Student: The target is a Cthe-2314-like HEPN domain-containing protein from Nitrosomonas oligotropha: MNSEIITIIREIEHLQERLNANHQIIFSKIHNIQSSDRRLTVFTQLFGILDRAKMGFEYSHFSLNSEEIKASMFSGLTNDEFIQRVNSFIHFIAIEMNHAYFSVIEAFLRQILRVSAKNSPQNFWELKESILKTLNLQQWAEFLRFYSYIRNTQHNNGLFFPSDQKDVEVSYKGKIFPFICAQKIEFLNPDLRLILVSDGNSFVYDVCTSEKIIALPYIPDPSHFEYTPISEV

The starting binder is a nanobody, numbered sequentially along its chain: QVQLVESGGGLVQAGGTLKLSCAASGSGFFFPKMAWYRQAPGKQRELVASISLLDFTDYADSVKGRFTISKDNAENTLYLRMNSLKPEDTAVYYCKARGWFRGRYVDYWGQGTQVTVSS

This is the structural model for those sequences.
Amino acid sequence: MNSEIITIIREIEHLQERLNANHQIIFSKIHNIQSSDRRLTVFTQLFGILDRAKMGFEYSHFSLNSEEIKASMFSGLTNDEFIQRVNSFIHFIAIEMNHAYFSVIEAFLRQILRVSAKNSPQNFWELKESILKTLNLQQWAEFLRFYSYIRNTQHNNGLFFPSDQKDVEVSYKGKIFPFICAQKIEFLNPDLRLILVSDGNSFVYDVCTSEKIIALPYIPDPSHFEYTPISEV
Amino acid sequence: QVQLVESGGGLVQAGGTLKLSCAASGSGFFFPKMAWYRQAPGKQRELVASISLLDFTDYADSVKGRFTISKDNAENTLYLRMNSLKPEDTAVYYCKARGWFRGRYVDYWGQGTQVTVSS
Repeated sequence: MNSEIITIIREIEHLQERLNANHQIIFSKIHNIQSSDRRLTVFTQLFGILDRAKMGFEYSHFSLNSEEIKASMFSGLTNDEFIQRVNSFIHFIAIEMNHAYFSVIEAFLRQILRVSAKNSPQNFWELKESILKTLNLQQWAEFLRFYSYIRNTQHNNGLFFPSDQKDVEVSYKGKIFPFICAQKIEFLNPDLRLILVSDGNSFVYDVCTSEKIIALPYIPDPSHFEYTPISEV
Repeated sequence: QVQLVESGGGLVQAGGTLKLSCAASGSGFFFPKMAWYRQAPGKQRELVASISLLDFTDYADSVKGRFTISKDNAENTLYLRMNSLKPEDTAVYYCKARGWFRGRYVDYWGQGTQVTVSS
């Protein structure tokens, strides 16, 4: 197993610690907040998504370093075929981690607008603009714009298909990223996906602690459902 | 056509401080990982310190507490601050940057900078 997978696992663990810290800070900042409040459950849900992604990276690491796993689950493959299968799985986990993580954030933002501004958000571009304006969070405009272009490619099998059919250059964290019509974006690697996860956590925290949102007595979580753990079934 | 250029090496007395820099050019994107390696005469090149895109750092045991790795993402510049230098730290120090090209990680190396610590 290579150092990249170990680095990714450690970065996920660090991001999970930050999610827990933000949960605890919000718990202490809002008097008598219930554990079912969406400002708390969003962090728990994001933590769980990262935990499942970490399990996939840990499995990939063990597979590369265990003759037992290779023999039982990958028998009959050449070494190159085996490595290709593991790398393909790593790529899949990184992509699906982002999809799940940001799907939770988008649903969270819609719930925030529903209870704070009585909006009915239509598409993601309107959703992000409404959040930024309503909560005065313009420092997040660059991040949300960058994510919105990546989101477009994720819904088009990795290809960029803007409605205006124009190529665009998008600034993010001091770099410029090209999005070329009808082409896959080639700059998106697992590490950049974790940068997006990191900013997503900080953005959700700033939403929860914004003046309008922190003052609300309770925000319900319409998606909340308790699952029976597998070990108890 | 990524190029890495190290600077800041030189001669220093034991117990001294030195700051190495590595300027990366030819890439418009983030480097997923950057690192300092060193090679003493007659020895294999060894990792000194690394820093990830999220600022997760690793250090060789021999330099923990004495060396600090840092970066400036806007300038694509990597740094190594070396305190409490020992004669054993004498080596050529190499910058390494891990890039991303055509769906794969790709490693780039600098030419190295000499650090000499006199007793």

How does it sit?

Tutor: All structures and outcomes here are computed, and none has been checked by experiment. The binder's CDR1 lies against a target strand, with F29 and F30 touching F177, while framework N73 and N76 hydrogen-bond to the target's K175.

CDR2 meets the helices. Its L53 and L54 both touch the target's I195, S52 hydrogen-bonds to E11, and F56 and D58 meet R10. In CDR3, R98 forms a salt bridge with the target's E4, W100 rests on F187, N189 and P190, and Y105 hydrogen-bonds to D191.

Student: What happens with K33->H, L53->V and Y105->N in the binder?

Tutor: This mutant ranks worse. In the parent sequence, K33 hydrogen-bonds to the target's T7, L53 lies against D191 and I195, and Y105 touches E4 and D191. Shorter side chains may fall short of those partners, but the mutant has no reliable pose to confirm that.

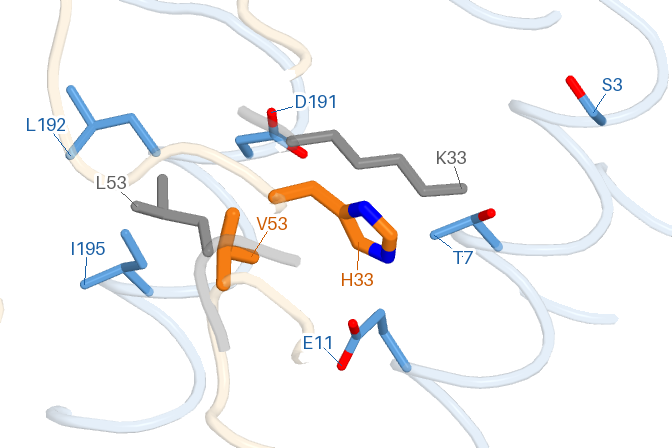
L53->V and K33->H near the target's T7, D191 and I195, with old side chains gray, new ones orange and target residues blue. Only one of the repeated predictions is pictured each time, with dashes for its possible hydrogen bonds; the text follows the consensus of the predictions, so the two can differ.

Student: And G28->W with L54->G?

Tutor: Predicted affinity decreases sharply, and the binder cannot be placed with confidence. G28 only grazes the target's K175 and I176, whereas L54 nestles among E11, L15, L194 and I195. Glycine would leave that largely hydrophobic patch uncovered, though the bulky tryptophan could also be responsible.

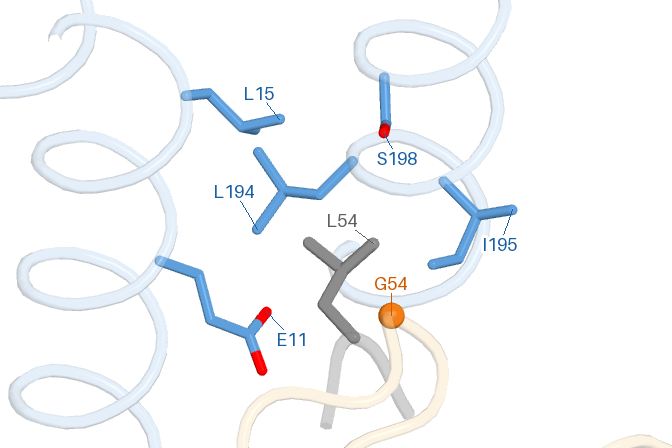
L54->G with the target's E11, L15, L194 and I195.

Student: What about F30->G, R98->W and W100->F?

Tutor: By the model, this mutant is far less likely to bind. The replacements remove the ring touching the target's K173, K175, F177 and L192, the charge paired with E4, and the indole that hydrogen-bonds to the E186 backbone. With no dependable pose, their effects cannot be separated.

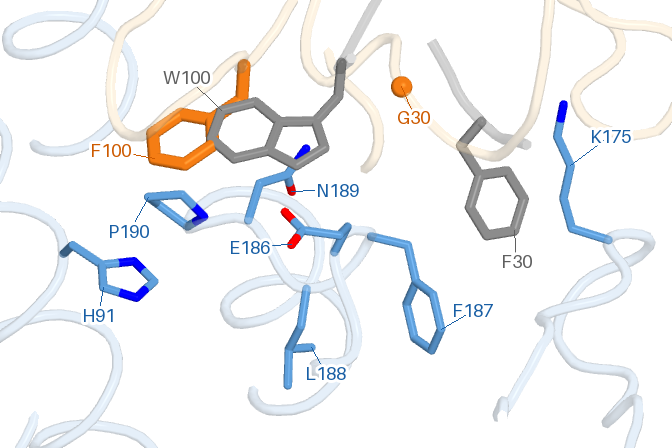
W100->F and F30->G with the target's K175, E186, F187, N189 and P190.

Student: How do P32->L and F56->R fare?

Tutor: They rank better, and this mutant becomes the parent sequence. F56 leans on the target's R10. Arginine keeps that contact, reaches H14 and forms a salt bridge with E11, which may outweigh having two positive charges close together.

P32 touches the target's D191, while L32 has no consistent partner. The pose also shifts, so the binder's F30 takes over P178 and F187 from F29. Neither replacement can take sole credit.

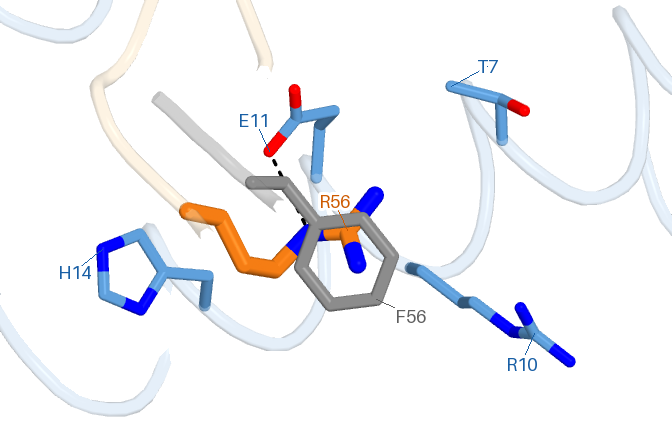
F56->R with the target's R10, E11 and H14.

Student: What do F30->V, L54->M and W100->Y do?

Tutor: The mutant ranks far worse and has no trustworthy pose. In the parent sequence, F30 covers the target's F177, P178 and F187, L54 sits by L15 and I195, and W100 lies on N189 and P190. All three replacements keep some hydrophobic character, so size and shape may matter too.

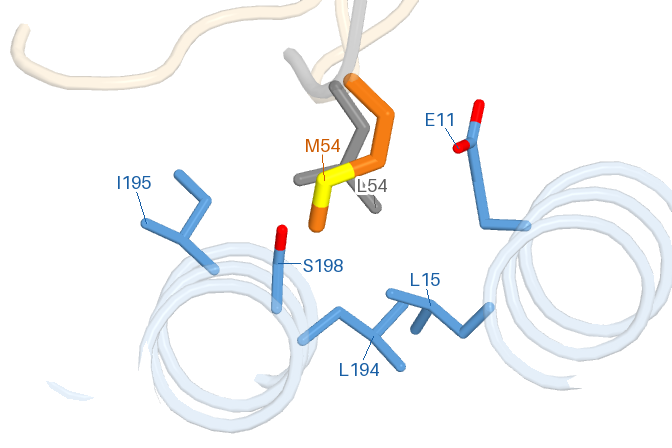
L54->M with the target's E11, L15, L194 and I195.

Student: And F31->Y with L53->E?

Tutor: There is a large decrease in predicted affinity. F31 in the parent sequence touches the target's K173, K175, F177 and I195, and tyrosine adds a hydroxyl to accommodate. Glutamate at 53 would put a negative charge beside the target's acidic D191 and nonpolar I195. Repulsion is plausible, but the pose is too uncertain to show it.

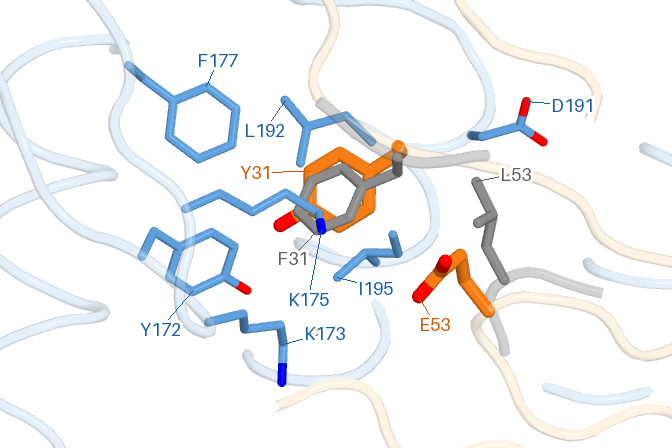
F31->Y and L53->E with the target's K173, K175, F177, D191 and I195.

Student: What comes of F30->Y and D58->M?

Tutor: The ranking is essentially unchanged, and the parent sequence stays. Tyrosine covers the target's F177, P178 and F187 just as phenylalanine does, suggesting that either ring fits. D58 by now only brushes the target's R10, and methionine finds no lasting contact, so little seems at stake there.

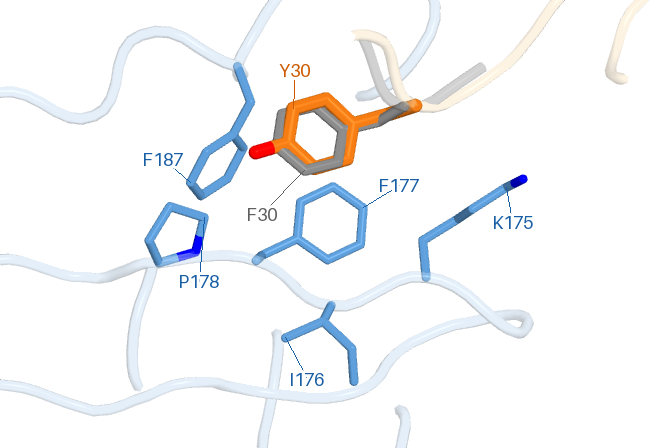
F30->Y with the target's F177, P178 and F187.

Student: What about S52->T?

Tutor: Predicted affinity increases greatly, and T52 is carried forward. Threonine keeps serine's hydrogen bond to the target's E11 and also packs against that residue. Its extra methyl group probably fills space and steadies the hydroxyl.

The pose shifts too. The binder's F29 regains the target's F177 and makes a backbone hydrogen bond to K175, while F30 leaves P178 and F187. The gain belongs to this one replacement, though some of it may come through that reseating.

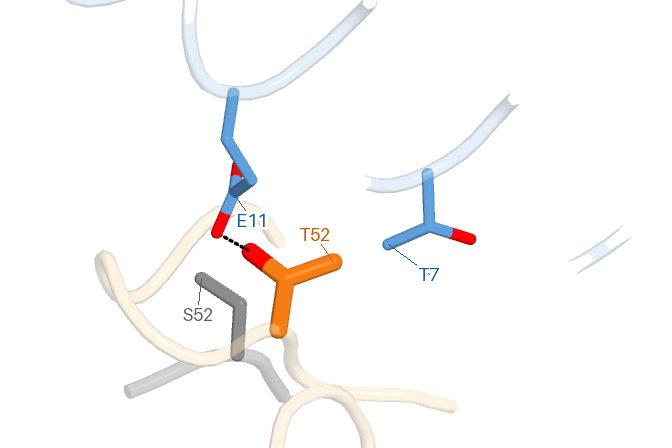
S52->T with the target's T7 and E11.

Student: How does the binder take L54->Y and R98->H?

Tutor: It is much less likely to bind, by the model, and no convincing pose emerges. Tyrosine may be too large for leucine's place against the target's E11 and L15. Histidine is shorter than arginine and mostly uncharged, so it is unlikely to keep the links to S3 and E4. Whether those matter is unclear from this pair.

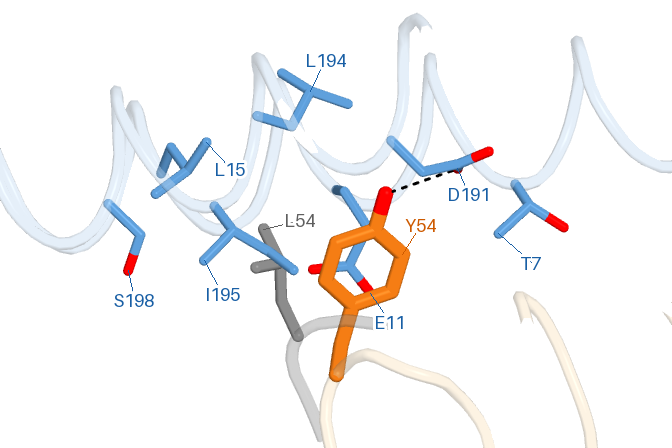
L54->Y with the target's E11, L15, L194 and I195.

Student: And L32->F, T52->I and R56->I?

Tutor: That combination ranks far worse. Both isoleucines touch the target's E11, but they cannot supply the hydrogen bond of T52 or the salt bridge of R56. Crowding a carboxylate while removing its polar partners is probably costly.

Also, L32 in the parent sequence now rests on the target's E4, T7 and I8, contacts that phenylalanine fails to hold. The pose moves and the binder's F29 loses K175 and F177, so the cost may be shared.

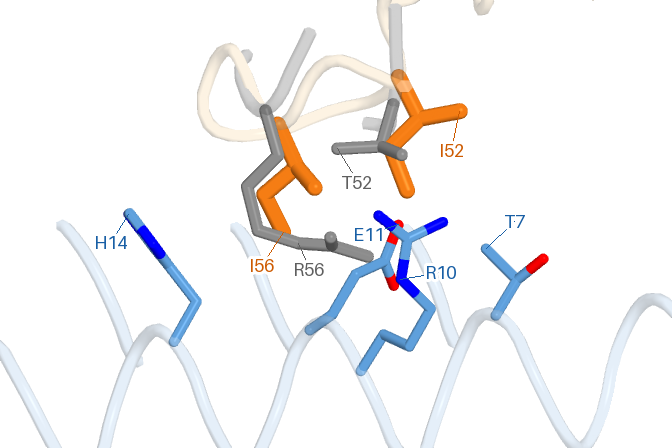
R56->I and T52->I with the target's T7, R10, E11 and H14.

Student: What follows from G28->V, F29->Y and R98->S?

Tutor: The model finds this mutant more likely to bind, making it the new parent sequence. Position 28 has no stable target contact before or after, and Y29 keeps the contacts of F29 with the target's K175, F177 and F187. S98 gives up the salt bridge to E4 and the hydrogen bond to S3, so those appear dispensable here.

Elsewhere, the binder's F30 gains K173 and T52 gains T7, while its D107 comes near the like-charged E4. These contacts do not clearly explain the improvement.

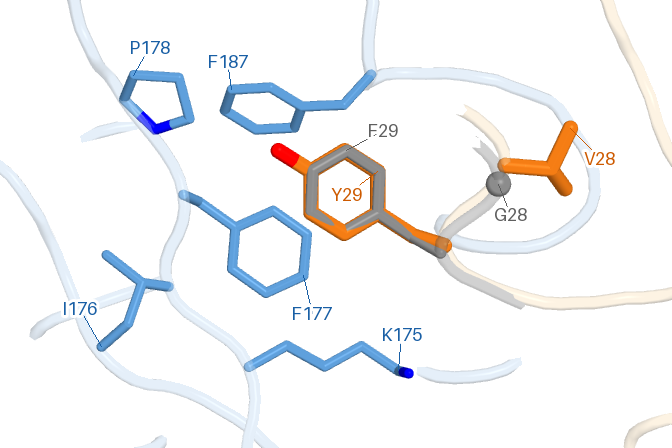
F29->Y and G28->V with the target's K175, F177 and F187.

Student: What does L53->F do?

Tutor: Predicted affinity decreases. Phenylalanine still touches the target's D191, L194 and I195 and adds packing on E11, but the backbone hydrogen bonds from binder positions 53 and 54 to E11 both disappear. The larger ring probably nudges the loop out of alignment.

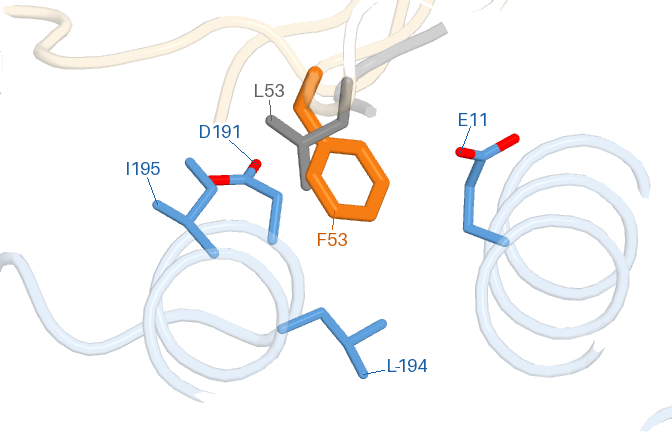
L53->F with the target's E11, D191, L194 and I195.

Student: And R56->E with S98->K?

Tutor: This pair ranks worse. Glutamate hydrogen-bonds to the target's H14 but loses arginine's contact with R10 and its salt bridge to E11. Lysine restores a salt bridge to E4, which S98 hardly reaches, yet the mutant still falls behind. That suggests pairing with E11 is worth more.

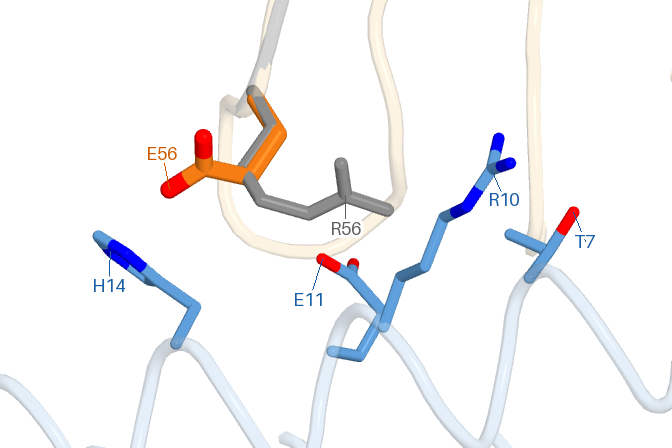
R56->E with the target's R10, E11 and H14.

Student: What about Y29->R, S98->D and Y105->P?

Tutor: The binder becomes less likely to bind, by the model. Arginine keeps the target's K175 and F177 and adds a hydrogen bond to the I176 backbone, but loses F187. Aspartate puts a negative charge near E4. Proline touches M1 and E4 but gives up tyrosine's contact with I8 and hydrogen bond to D191. Any of these could contribute, despite new backbone bonds from the binder's G103 to the target's N87 and H91.

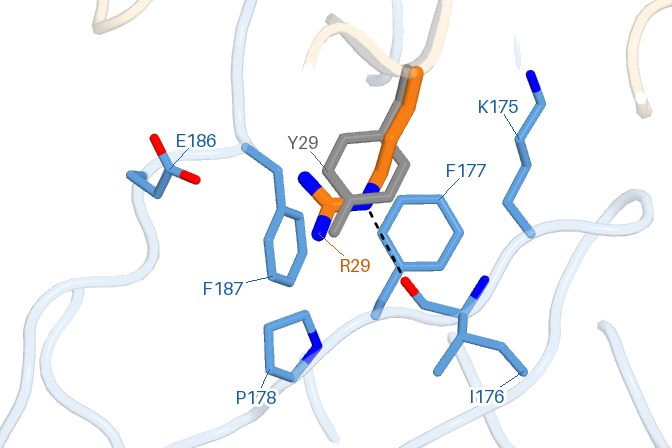
Y29->R with the target's K175, I176, F177 and F187.

Student: Which design comes out best overall?

Tutor: The one carrying G28->V, F29->Y, P32->L, S52->T, F56->R and R98->S. It ranks far better than the start and has a confidently predicted interface: QVQLVESGGGLVQAGGTLKLSCAASGSVYFFLKMAWYRQAPGKQRELVASITLLDRTDYADSVKGRFTISKDNAENTLYLRMNSLKPEDTAVYYCKASGWFRGRYVDYWGQGTQVTVSS

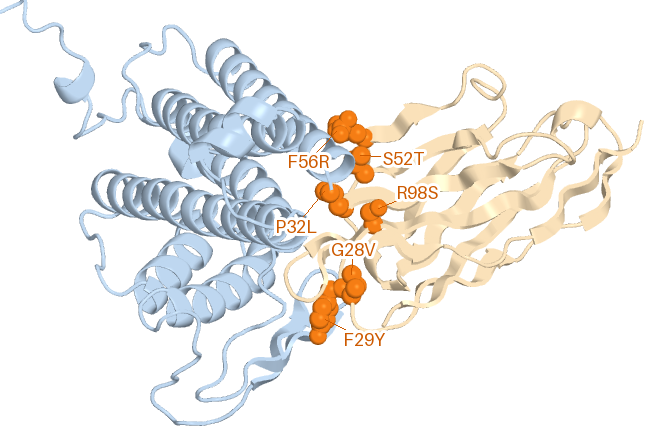
The whole final complex, with the target pale blue, the binder pale orange and side chains that differ from the start as orange spheres.

Student: So what does this target want from a binder?

Tutor: The predictions favor polar partners around the target's E11: threonine at binder position 52, arginine at 56, and backbone hydrogen bonds from 53 and 54. Leucines at those last two positions suit the neighboring L15, L194 and I195.

They also favor aromatic rings at binder positions 29 and 30 against the target's K175 and F177, L32 against T7 and I8, W100 over P190, and Y105 bonded to D191. A salt bridge from position 98 to E4 appears unnecessary.

The predictions argue against extra bulk at 53 and, less firmly, against changing L54, shrinking the aromatic side chains, stripping E11 of its polar partners, or adding acids near E4, E11 and D191. The evidence is clearest for T52 and for leucine over phenylalanine at 53, since the other replacements come in groups.